Target, a transposase helix-turn-helix domain-containing protein from Cyanophyceae: MSEILNYIEKNPKETKRLIGLDYEQLQQLMENAVRLHNEKQAELEAKKVRLIAGGGGRKPKLLVKEQIILTLVYLRHMTTFQLLGIQFGVSESTANDMFNYWLPNLRELLPSSLLEQVKKTLPTMK

Starting minibinder: SLNKYGLSKDQVAFELIILAHLLKFDKKKGVKAKDVLKAKDRIFKAARKSYGMSDKAIKKTEKRFLKVVGLDN

Computed backbone of the complex, before any changes:
């Protein structure tokens, strides 16, 4: 578990300052992100059974919750994927890939926001 | 203090930066720069009127927004 996530669990009132959402919003986002991840894994397993028989996928380097924190830190602070890679113990390219995966999913996963108001006027921003 | 939607000034600014990254993503998928700028004008107008952002905060956030989407000429 990352040092940032551990610090937030011990200091929930600091959450908004550190990553841009309050503790309750972060918990809801993480629960929804885990649910979304599990749904996508179930879909991939269904396709995998139909295409080939066998195991051997790589274990994820970060938990879903850690990937969400990485994404929010990039959005909240002026940092680089190189620095995030060092902080989370992954390569720069892996940090970049995690961000690019989670960013578009934030349209669905974020609670009430300005995003919801804009969706009504720009259908391509769903 | 919070606005009528329960968002602090920092949260409004943060959401505007999230939207900048999403509009950058949309631009790569074929959304025109003209439409990105229209969306920007609309959401910053809402940020001022409905979410209570000051002119100073809007100018600062808009500059960063344009830099993120690649329209900061």
């Amino acid at each position: 578990m990352s040092e940032i996530l551990n610090y937030i669990e011990k200091n929930p009132k600091e959450t908004k300052r550190l990553i841009g959402l309050d503790y309750e919003q972060l918990q809801q986002l993480m629960e929804n992100a885990v649910r979304l991840h599990n749904e996508k894994q179930a879909e991939l397993e269904a396709k995998k059974v139909r295409l080939i028989a066998g195991g051997g996928g790589r274990k994820p380097k970060l938990l879903v919750k850690e990937q969400i924190i990485l994404t929010l830190v990039y959005l909240r602070h002026m940092t680089t994927f190189q620095l995030l890679g060092i902080q989370f113990g992954v390569s720069e390219s892996t940090a970049n890939d995690m961000f690019n995966y989670w960013l578009p999913n934030l349209r669905e996963l974020l609670p009430s926001s300005l995003l919801e108001q804009v969706k009504k006027t720009l259908p391509t921003m769903k | 203090s919070l606005n009528k939607y329960g968002l602090s000034k920092d949260q409004v600014a943060f959401e505007l930066i999230i939207l900048a990254h999403l509009l950058k993503f949309d631009k790569k998928k074929g959304v025109k720069a003209k439409d990105v700028l229209k969306a920007k004008d609309r959401i910053f107008k809402a940020a001022r009127k409905s979410y209570g952002m000051s002119d100073k905060a809007i100018k600062k956030t808009e500059k960063r927004f344009l830099k993120v989407v690649g329209l900061d000429n």

The site is a largely helical, leucine-rich surface of the target, bordered by Lys16, Gln25, Arg76 and Arg107. The binder's first helix lies across it, while its second reaches target Leu114, Val118, Thr121 and Leu122. All structures and binding effects here are computed, and none of these binders has been made or assayed. Changed residues belong to the binder and their contact partners to the target; the baseline is the best design so far.

Trial 1 makes Asp10→Phe/Leu22→Tyr. Asp10 has no steady contact, while Leu22 packs against target Leu103, Arg107 and Leu115 and forms a backbone hydrogen bond with Arg107. The pair is predicted to be very harmful. No reliable complex emerges, though burying a tyrosine hydroxyl among leucines could be costly.

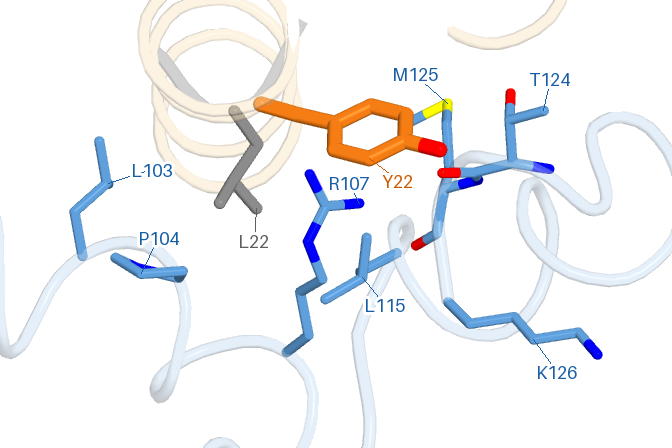
Leu22→Tyr, overlaid on the baseline pose near target Leu103, Arg107 and Leu115, with the old side chain gray, the new one orange and target residues blue. Each close-up shows one of several predicted models, with close polar atoms joined by dashes; the text follows the consensus of the predictions, so the two can differ.

Trial 2, Phe14→Leu/Leu22→Lys, alters the same leucine and a ring resting on target Ile19, Gly20, Leu21, Leu75 and Arg76. It is predicted to diminish binding sharply. The binder's placement becomes uncertain, perhaps because Leu14 fills less space and Lys22 brings positive charge toward target Arg107.

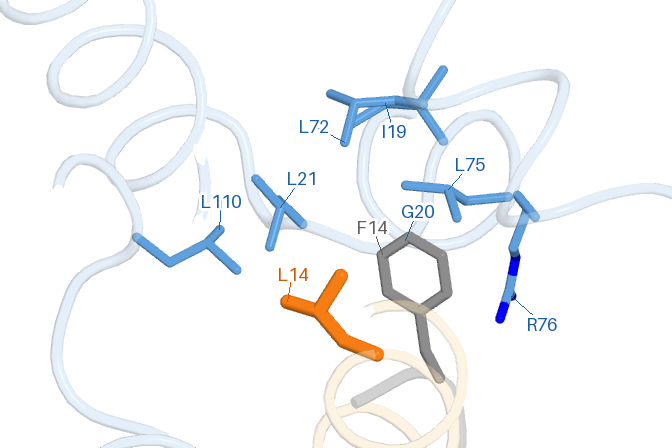
Phe14→Leu, overlaid on the baseline pose near target Ile19, Leu21 and Leu75.

In trial 3, Asp10→Asn/Val12→Thr/Leu23→Gln, Asp10 lacks a partner, Val12 grazes target Leu114 and Leu23 lies against Met125. The set is predicted to be very harmful. There is no dependable pose; polar groups replacing two hydrophobic side chains may be responsible.

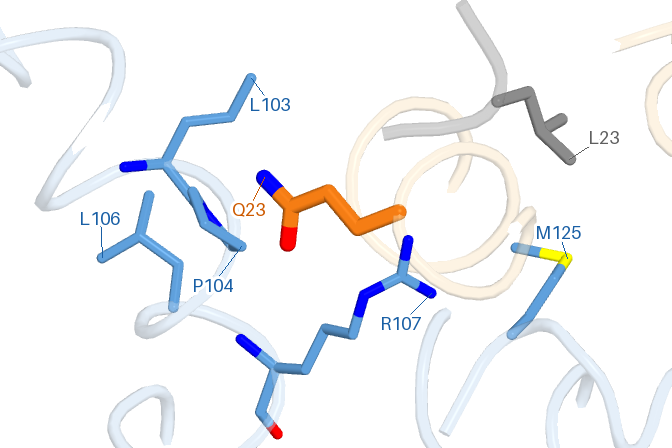
Leu23→Gln, overlaid on the baseline pose near target Arg107 and Met125.

Trial 4 is Gln11→His/Glu15→Val/Tyr51→Trp. Gln11 touches target Lys16 and hydrogen-bonds to Gln25, Glu15 brushes Ser112 and Leu114, and Tyr51 rests on Leu114. These changes are predicted to diminish binding greatly. Without a credible complex, the cause cannot be located.

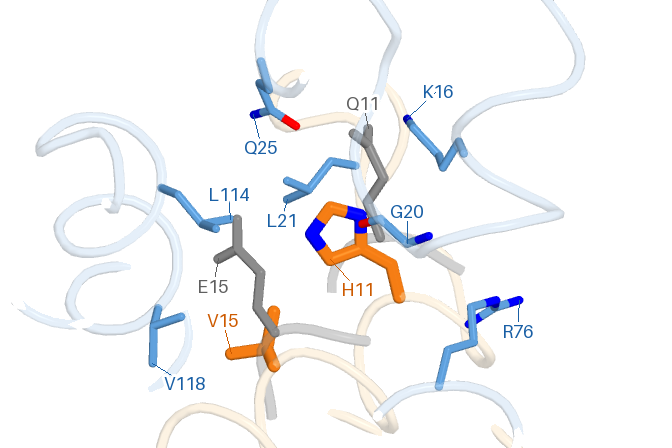
Gln11→His and Glu15→Val, with target Lys16, Gln25 and Leu114.

Trial 5, Gln11→Leu/Val31→Ile/Tyr51→His, revisits the residues on target Gln25 and Leu114, along with a loop valine that skims Thr124. It is predicted to be highly harmful. The pose is again unresolved. Leucine cannot keep the glutamine's hydrogen bond, and histidine offers less hydrophobic surface than tyrosine, but either explanation is conjecture.

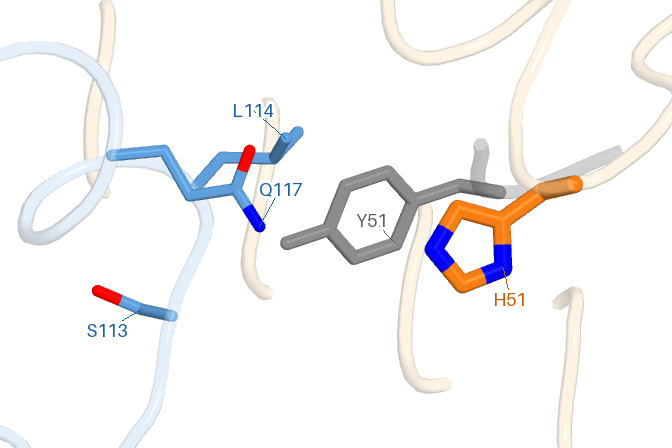
Tyr51→His, overlaid on the baseline pose near target Ser113, Leu114 and Gln117.

Trial 6 makes Leu16→Glu/Ile17→Met/His21→Glu. Leu16 meets target Leu114, Ile17 grazes Leu75, and His21 nestles among Tyr74, Leu75, Phe99 and Leu103. The combination is predicted to diminish binding severely. No clear arrangement survives, plausibly because carboxylates must shed water to face these nonpolar surfaces.

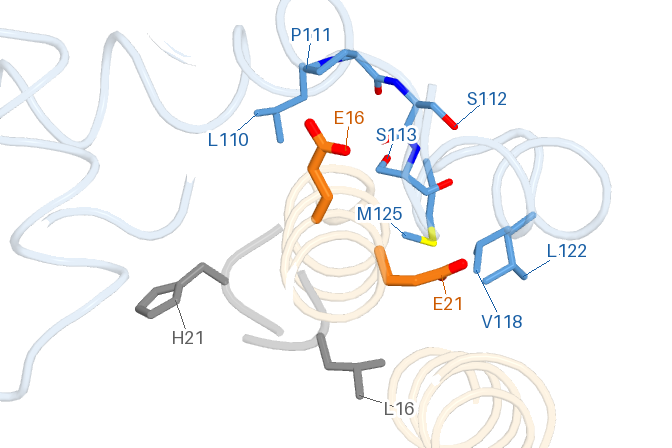
His21→Glu and Leu16→Glu, overlaid on the baseline pose, with target Leu110, Val118 and Leu122.

Trial 7 is Glu15→Ala/Leu22→Phe/Asp26→Glu. Glu15 is marginal, Leu22 sits by target Leu103, Arg107 and Leu115, and Asp26 touches Met125 and forms a salt bridge with Arg107. The set is predicted to boost binding and becomes the baseline. The pose shifts: Ala15 meets target Leu110, Phe22 covers Leu103, Pro104 and Arg107, and Glu26 trades the salt bridge for packing on Leu122 and Met125. Binder Ser8 now hydrogen-bonds to target Gln25 and Asp10 reaches Lys16, while Phe14 leaves Gly20 and Arg76. Better nonpolar fit may explain the gain, although no change is isolated.

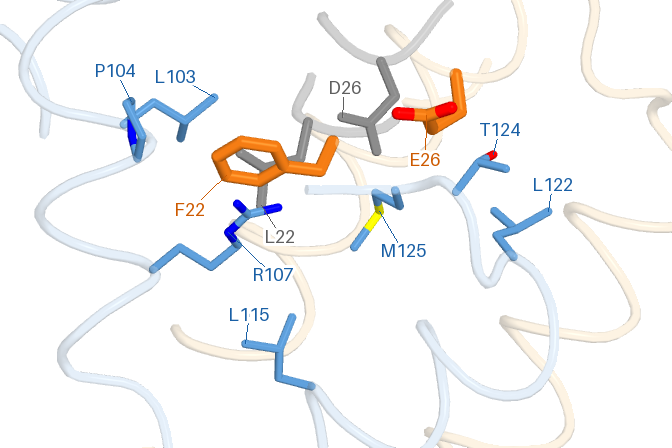
Leu22→Phe and Asp26→Glu, with target Leu103, Pro104, Arg107, Leu122 and Met125.

Trial 8 makes Asp10→Arg/Phe14→Tyr/Glu26→Leu. Asp10 now forms a salt bridge with target Lys16, Phe14 lies among Leu21, Leu29, Leu72 and Leu75, and Glu26 contacts Leu122 and Met125. The result is predicted to be harmful. Arg10 pairs with target Asp22 but sits near the like-charged Lys16, and Tyr14 hydrogen-bonds to the backbone of Ile19 and Leu72. These new bonds apparently fail to offset the repulsion and looser packing at binder positions 21, 22 and 26.

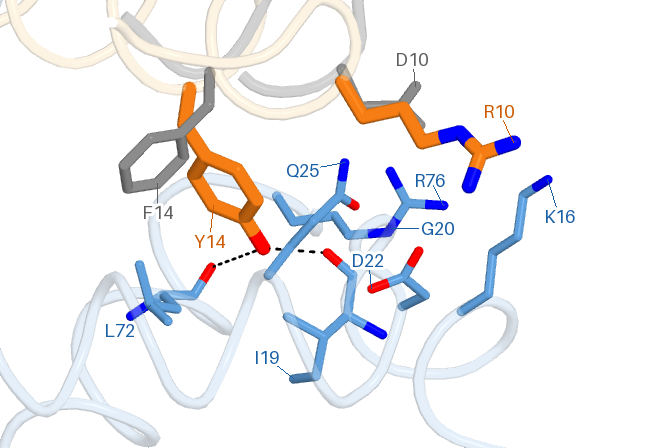
Phe14→Tyr and Asp10→Arg, with target Lys16, Ile19, Asp22 and Leu72.

Trial 9, His21→Leu/Ala39→Leu, replaces the histidine beside target Tyr74 and Phe99 and an alanine against Thr121. It is predicted to diminish binding drastically. No trustworthy pose results. The pocket may prefer histidine's flat, polar ring, or Leu39 may crowd the second helix.

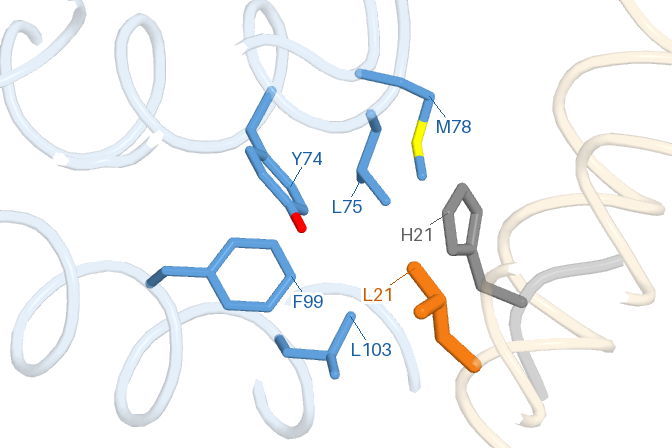
His21→Leu, with target Tyr74, Leu75, Phe99 and Leu103.

In trial 10, Asp10→Trp/Asp35→Glu, the first aspartate pairs with target Lys16 and the second skims Thr121 and Leu122. The pair is predicted to be very harmful. Trp10 finds no steady partner, Glu35 stays peripheral, and binder Ser8 loses its hydrogen bond to target Gln25. Losing both polar anchors at this end probably matters.

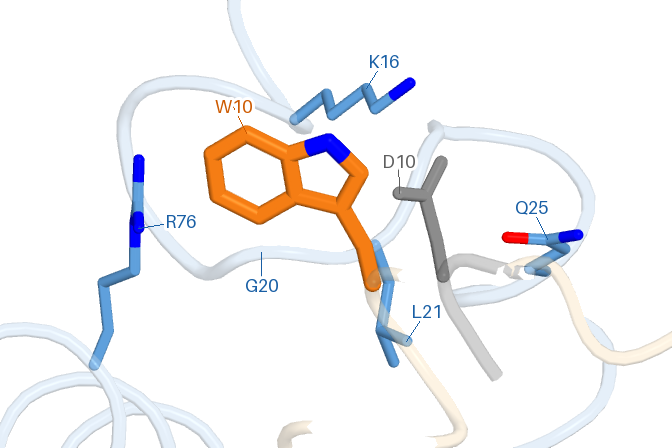
Asp10→Trp, with target Lys16, Leu21 and Gln25.

Trial 11 is Gln11→Glu/Phe14→Trp/Glu26→Leu, at residues touching target Gln25, the pocket around Leu72, and Leu122 with Met125, respectively. It is predicted to diminish binding greatly. Glu11 brings charge against target Leu21, Trp14 exchanges Leu75 for Leu106, and Leu26 keeps only Met125. Binder Phe22 and Phe25 both leave target Leu103, suggesting that the larger ring displaces the helix.

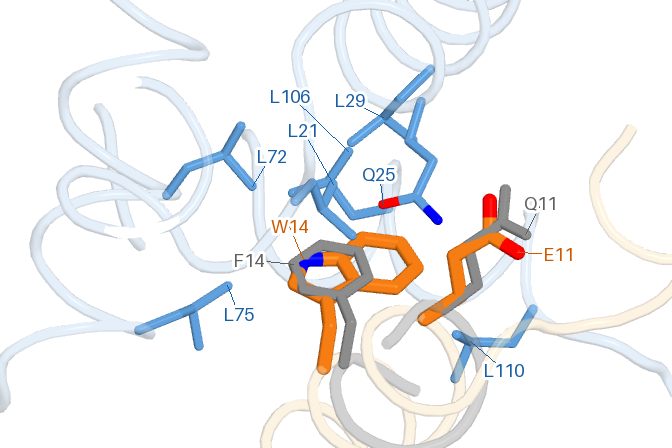
Phe14→Trp and Gln11→Glu, with target Leu21, Gln25, Leu72 and Leu106.

Trial 12 makes Leu19→Val/Leu23→Met. Leu19 packs against target Arg107, Leu110, Leu114 and Val118, and Leu23 against Leu122. The changes are predicted to be harmful. Met23 adds a contact with Val118, but Val19 only brushes its neighbors and is probably too short to fill the space.

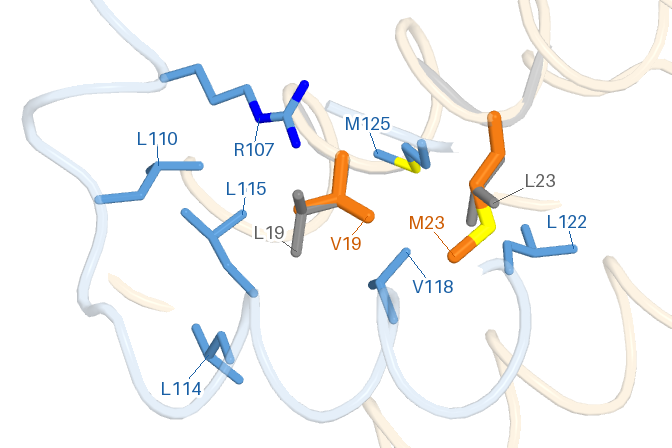
Leu19→Val and Leu23→Met, with target Leu110, Leu114, Val118 and Leu122.

Trial 13, Ile17→Val/Arg42→Ile, alters a light contact with target Leu75 and a hydrogen bond to Thr121. It is predicted to be strongly harmful. Val17 remains marginal, while Ile42 rests on Gln117 without the hydrogen bond. Binder Phe25 and Glu26 also lose packing, so the second helix may help seat the first.

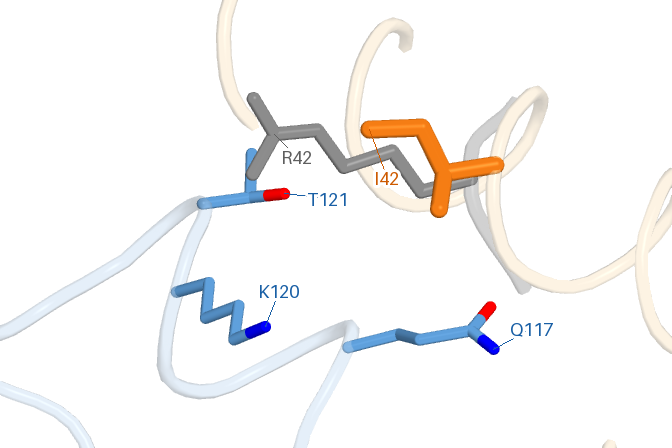
Arg42→Ile, with target Gln117, Lys120 and Thr121.

Trial 14 is Leu23→Arg/Phe25→Thr/Arg42→Lys, whose original residues meet target Leu122, Leu103 and Thr121, respectively. The set is predicted to diminish binding severely. The complex is poorly defined. Lysine preserves the charge at 42, but the other changes give up hydrophobic side chains facing leucines, a plausible cost.

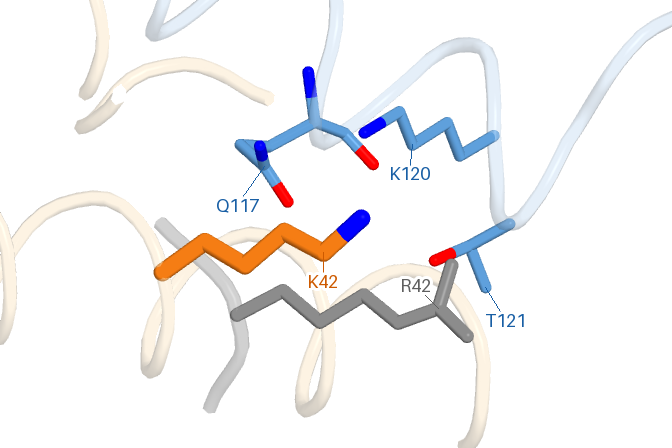
Arg42→Lys, overlaid on the baseline pose near target Gln117, Lys120 and Thr121.

Trial 15 makes Ile17→Asp/Leu19→Met/Phe22→Asp. Ile17 grazes target Leu75, Leu19 spans Arg107 to Val118, and Phe22 covers Leu103, Pro104 and Arg107. This is predicted to diminish binding. Asp17 and Asp22 form salt bridges with target Arg76 and Arg107, respectively, but Met19 retains only Val118 and position 22 leaves Leu103 and Pro104. Charge pairing seems an incomplete substitute for that packing.

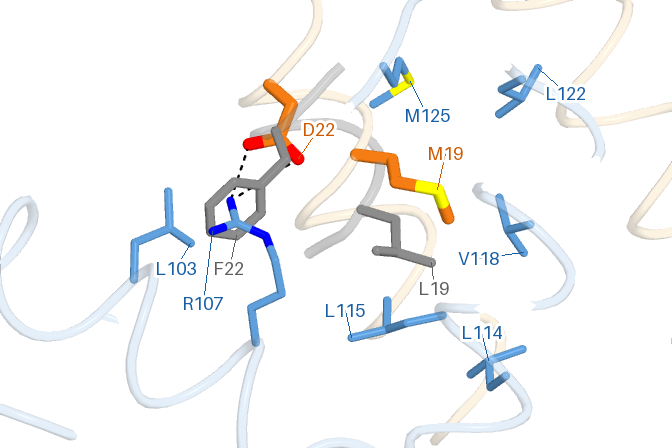
Leu19→Met and Phe22→Asp, with target Leu103, Arg107 and Val118.

In trial 16, Lys9→Glu/Leu19→Phe, Lys9 has no steady partner and Leu19 touches target Arg107, Leu110, Leu114 and Val118. The pair is predicted to be helpful and is carried forward. Phe19 packs against Leu110, Leu114, Leu115 and Val118, and binder Phe14 gains target Leu110. Since Glu9 also lacks a steady contact, the ring's fuller fit is the likelier cause, although it is not tried alone.

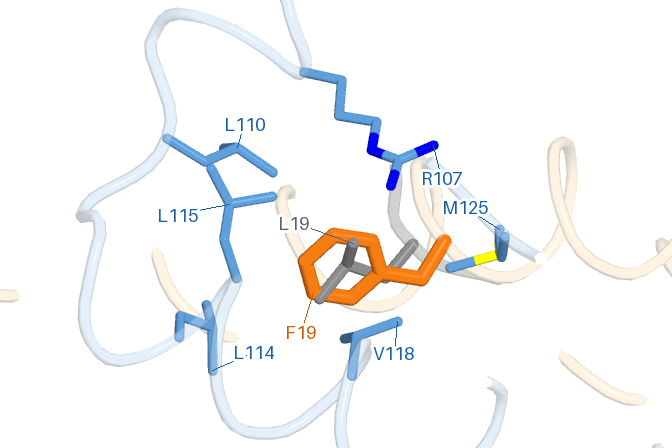
Leu19→Phe, with target Leu110, Leu114, Leu115 and Val118.

Trial 17 is His21→Lys/Phe22→Leu/Glu26→Asp. His21 occupies the pocket by target Phe99, Phe22 lies on Leu103, Pro104, Arg107 and Met125, and Glu26 touches Met125. The set is predicted to be very harmful. No convincing pose remains. Leu22 and Asp26 were accommodated in the starting design, which casts suspicion on a charged lysine in the hydrophobic pocket.

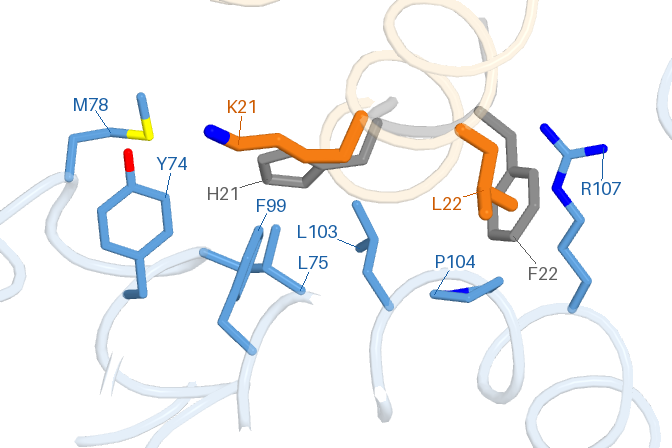
His21→Lys and Phe22→Leu, with target Tyr74, Phe99, Leu103 and Pro104.

Trial 18 makes Ile18→Met/Phe19→Tyr/Arg42→Asn. Ile18 sits among target Leu75, Leu103, Leu106, Arg107 and Leu110, Phe19 lies by Leu114 and Leu115, and Arg42 rests on Thr121. These changes are predicted to diminish binding sharply. The binder cannot be placed reliably; a buried hydroxyl at 19, altered shape at 18 or shorter reach at 42 could each contribute.

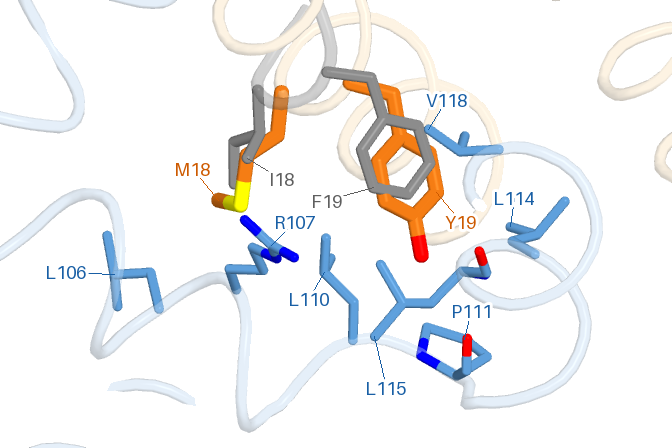
Phe19→Tyr and Ile18→Met, with target Leu106, Leu110, Leu114 and Leu115.

Trial 19 is Lys4→Pro/Gln11→Phe/Ile43→Leu. Lys4 has no steady contact, Gln11 touches target Gln25, and Ile43 meets Val118. The combination is predicted to boost binding and is kept. Pro4 remains unengaged, Phe11 packs against Leu21 and Leu110, and Leu43 adds Leu114. The added hydrophobic contact may outweigh binder Phe14 leaving target Leu75 and Arg42 approaching the like-charged Lys120.

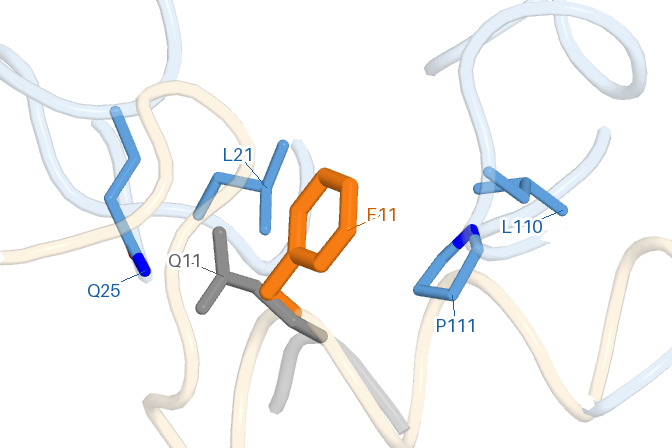
Gln11→Phe, with target Leu21, Gln25, Leu110 and Pro111.

The best design combines the changes from trials 7, 16 and 19. It has a confidently modelled interface and is predicted to bind far better than the starting design.

Final minibinder: SLNPYGLSEDFVAFALIIFAHFLKFEKKKGVKAKDVLKAKDRLFKAARKSYGMSDKAIKKTEKRFLKVVGLDN

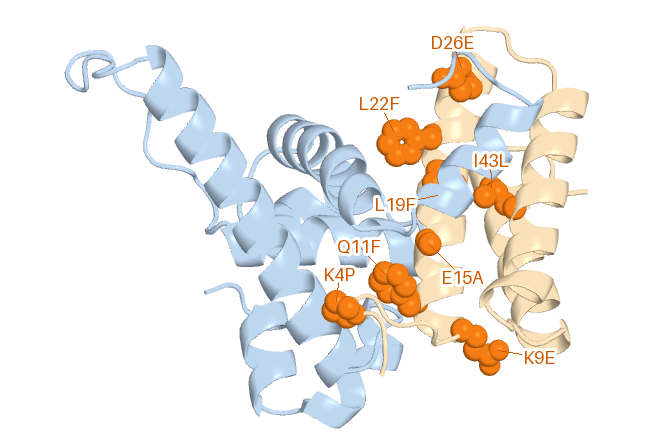
The final complex, with the target pale blue, the binder pale orange and side chains that differ from the start as orange spheres.

Against this target, the predictions favor a closely fitted hydrophobic face on the binder's first helix, although changes made in groups leave individual preferences tentative. That face has phenylalanine at 11 and 14 by target Leu21 and Leu110, at 19 by Leu114, Leu115 and Val118, and at 22 over Leu103, Pro104 and Arg107. Small Ala15 and branched Ile18 pack against target Leu110, and His21 occupies the pocket at Tyr74 and Phe99. Around this core, the favored design keeps binder Asp10 for target Lys16, Ser8 for Gln25, Glu26 for Leu122 and Met125, Arg42 for Thr121, and Leu43 and Tyr51 for Leu114.

The predictions disfavor replacing binder Asp10, Phe14, His21 or Arg42, shortening the side chain at 19, and placing tyrosine at 14, 19 or 22. They also argue against charge on the hydrophobic face, even where a salt bridge forms in exchange for lost packing.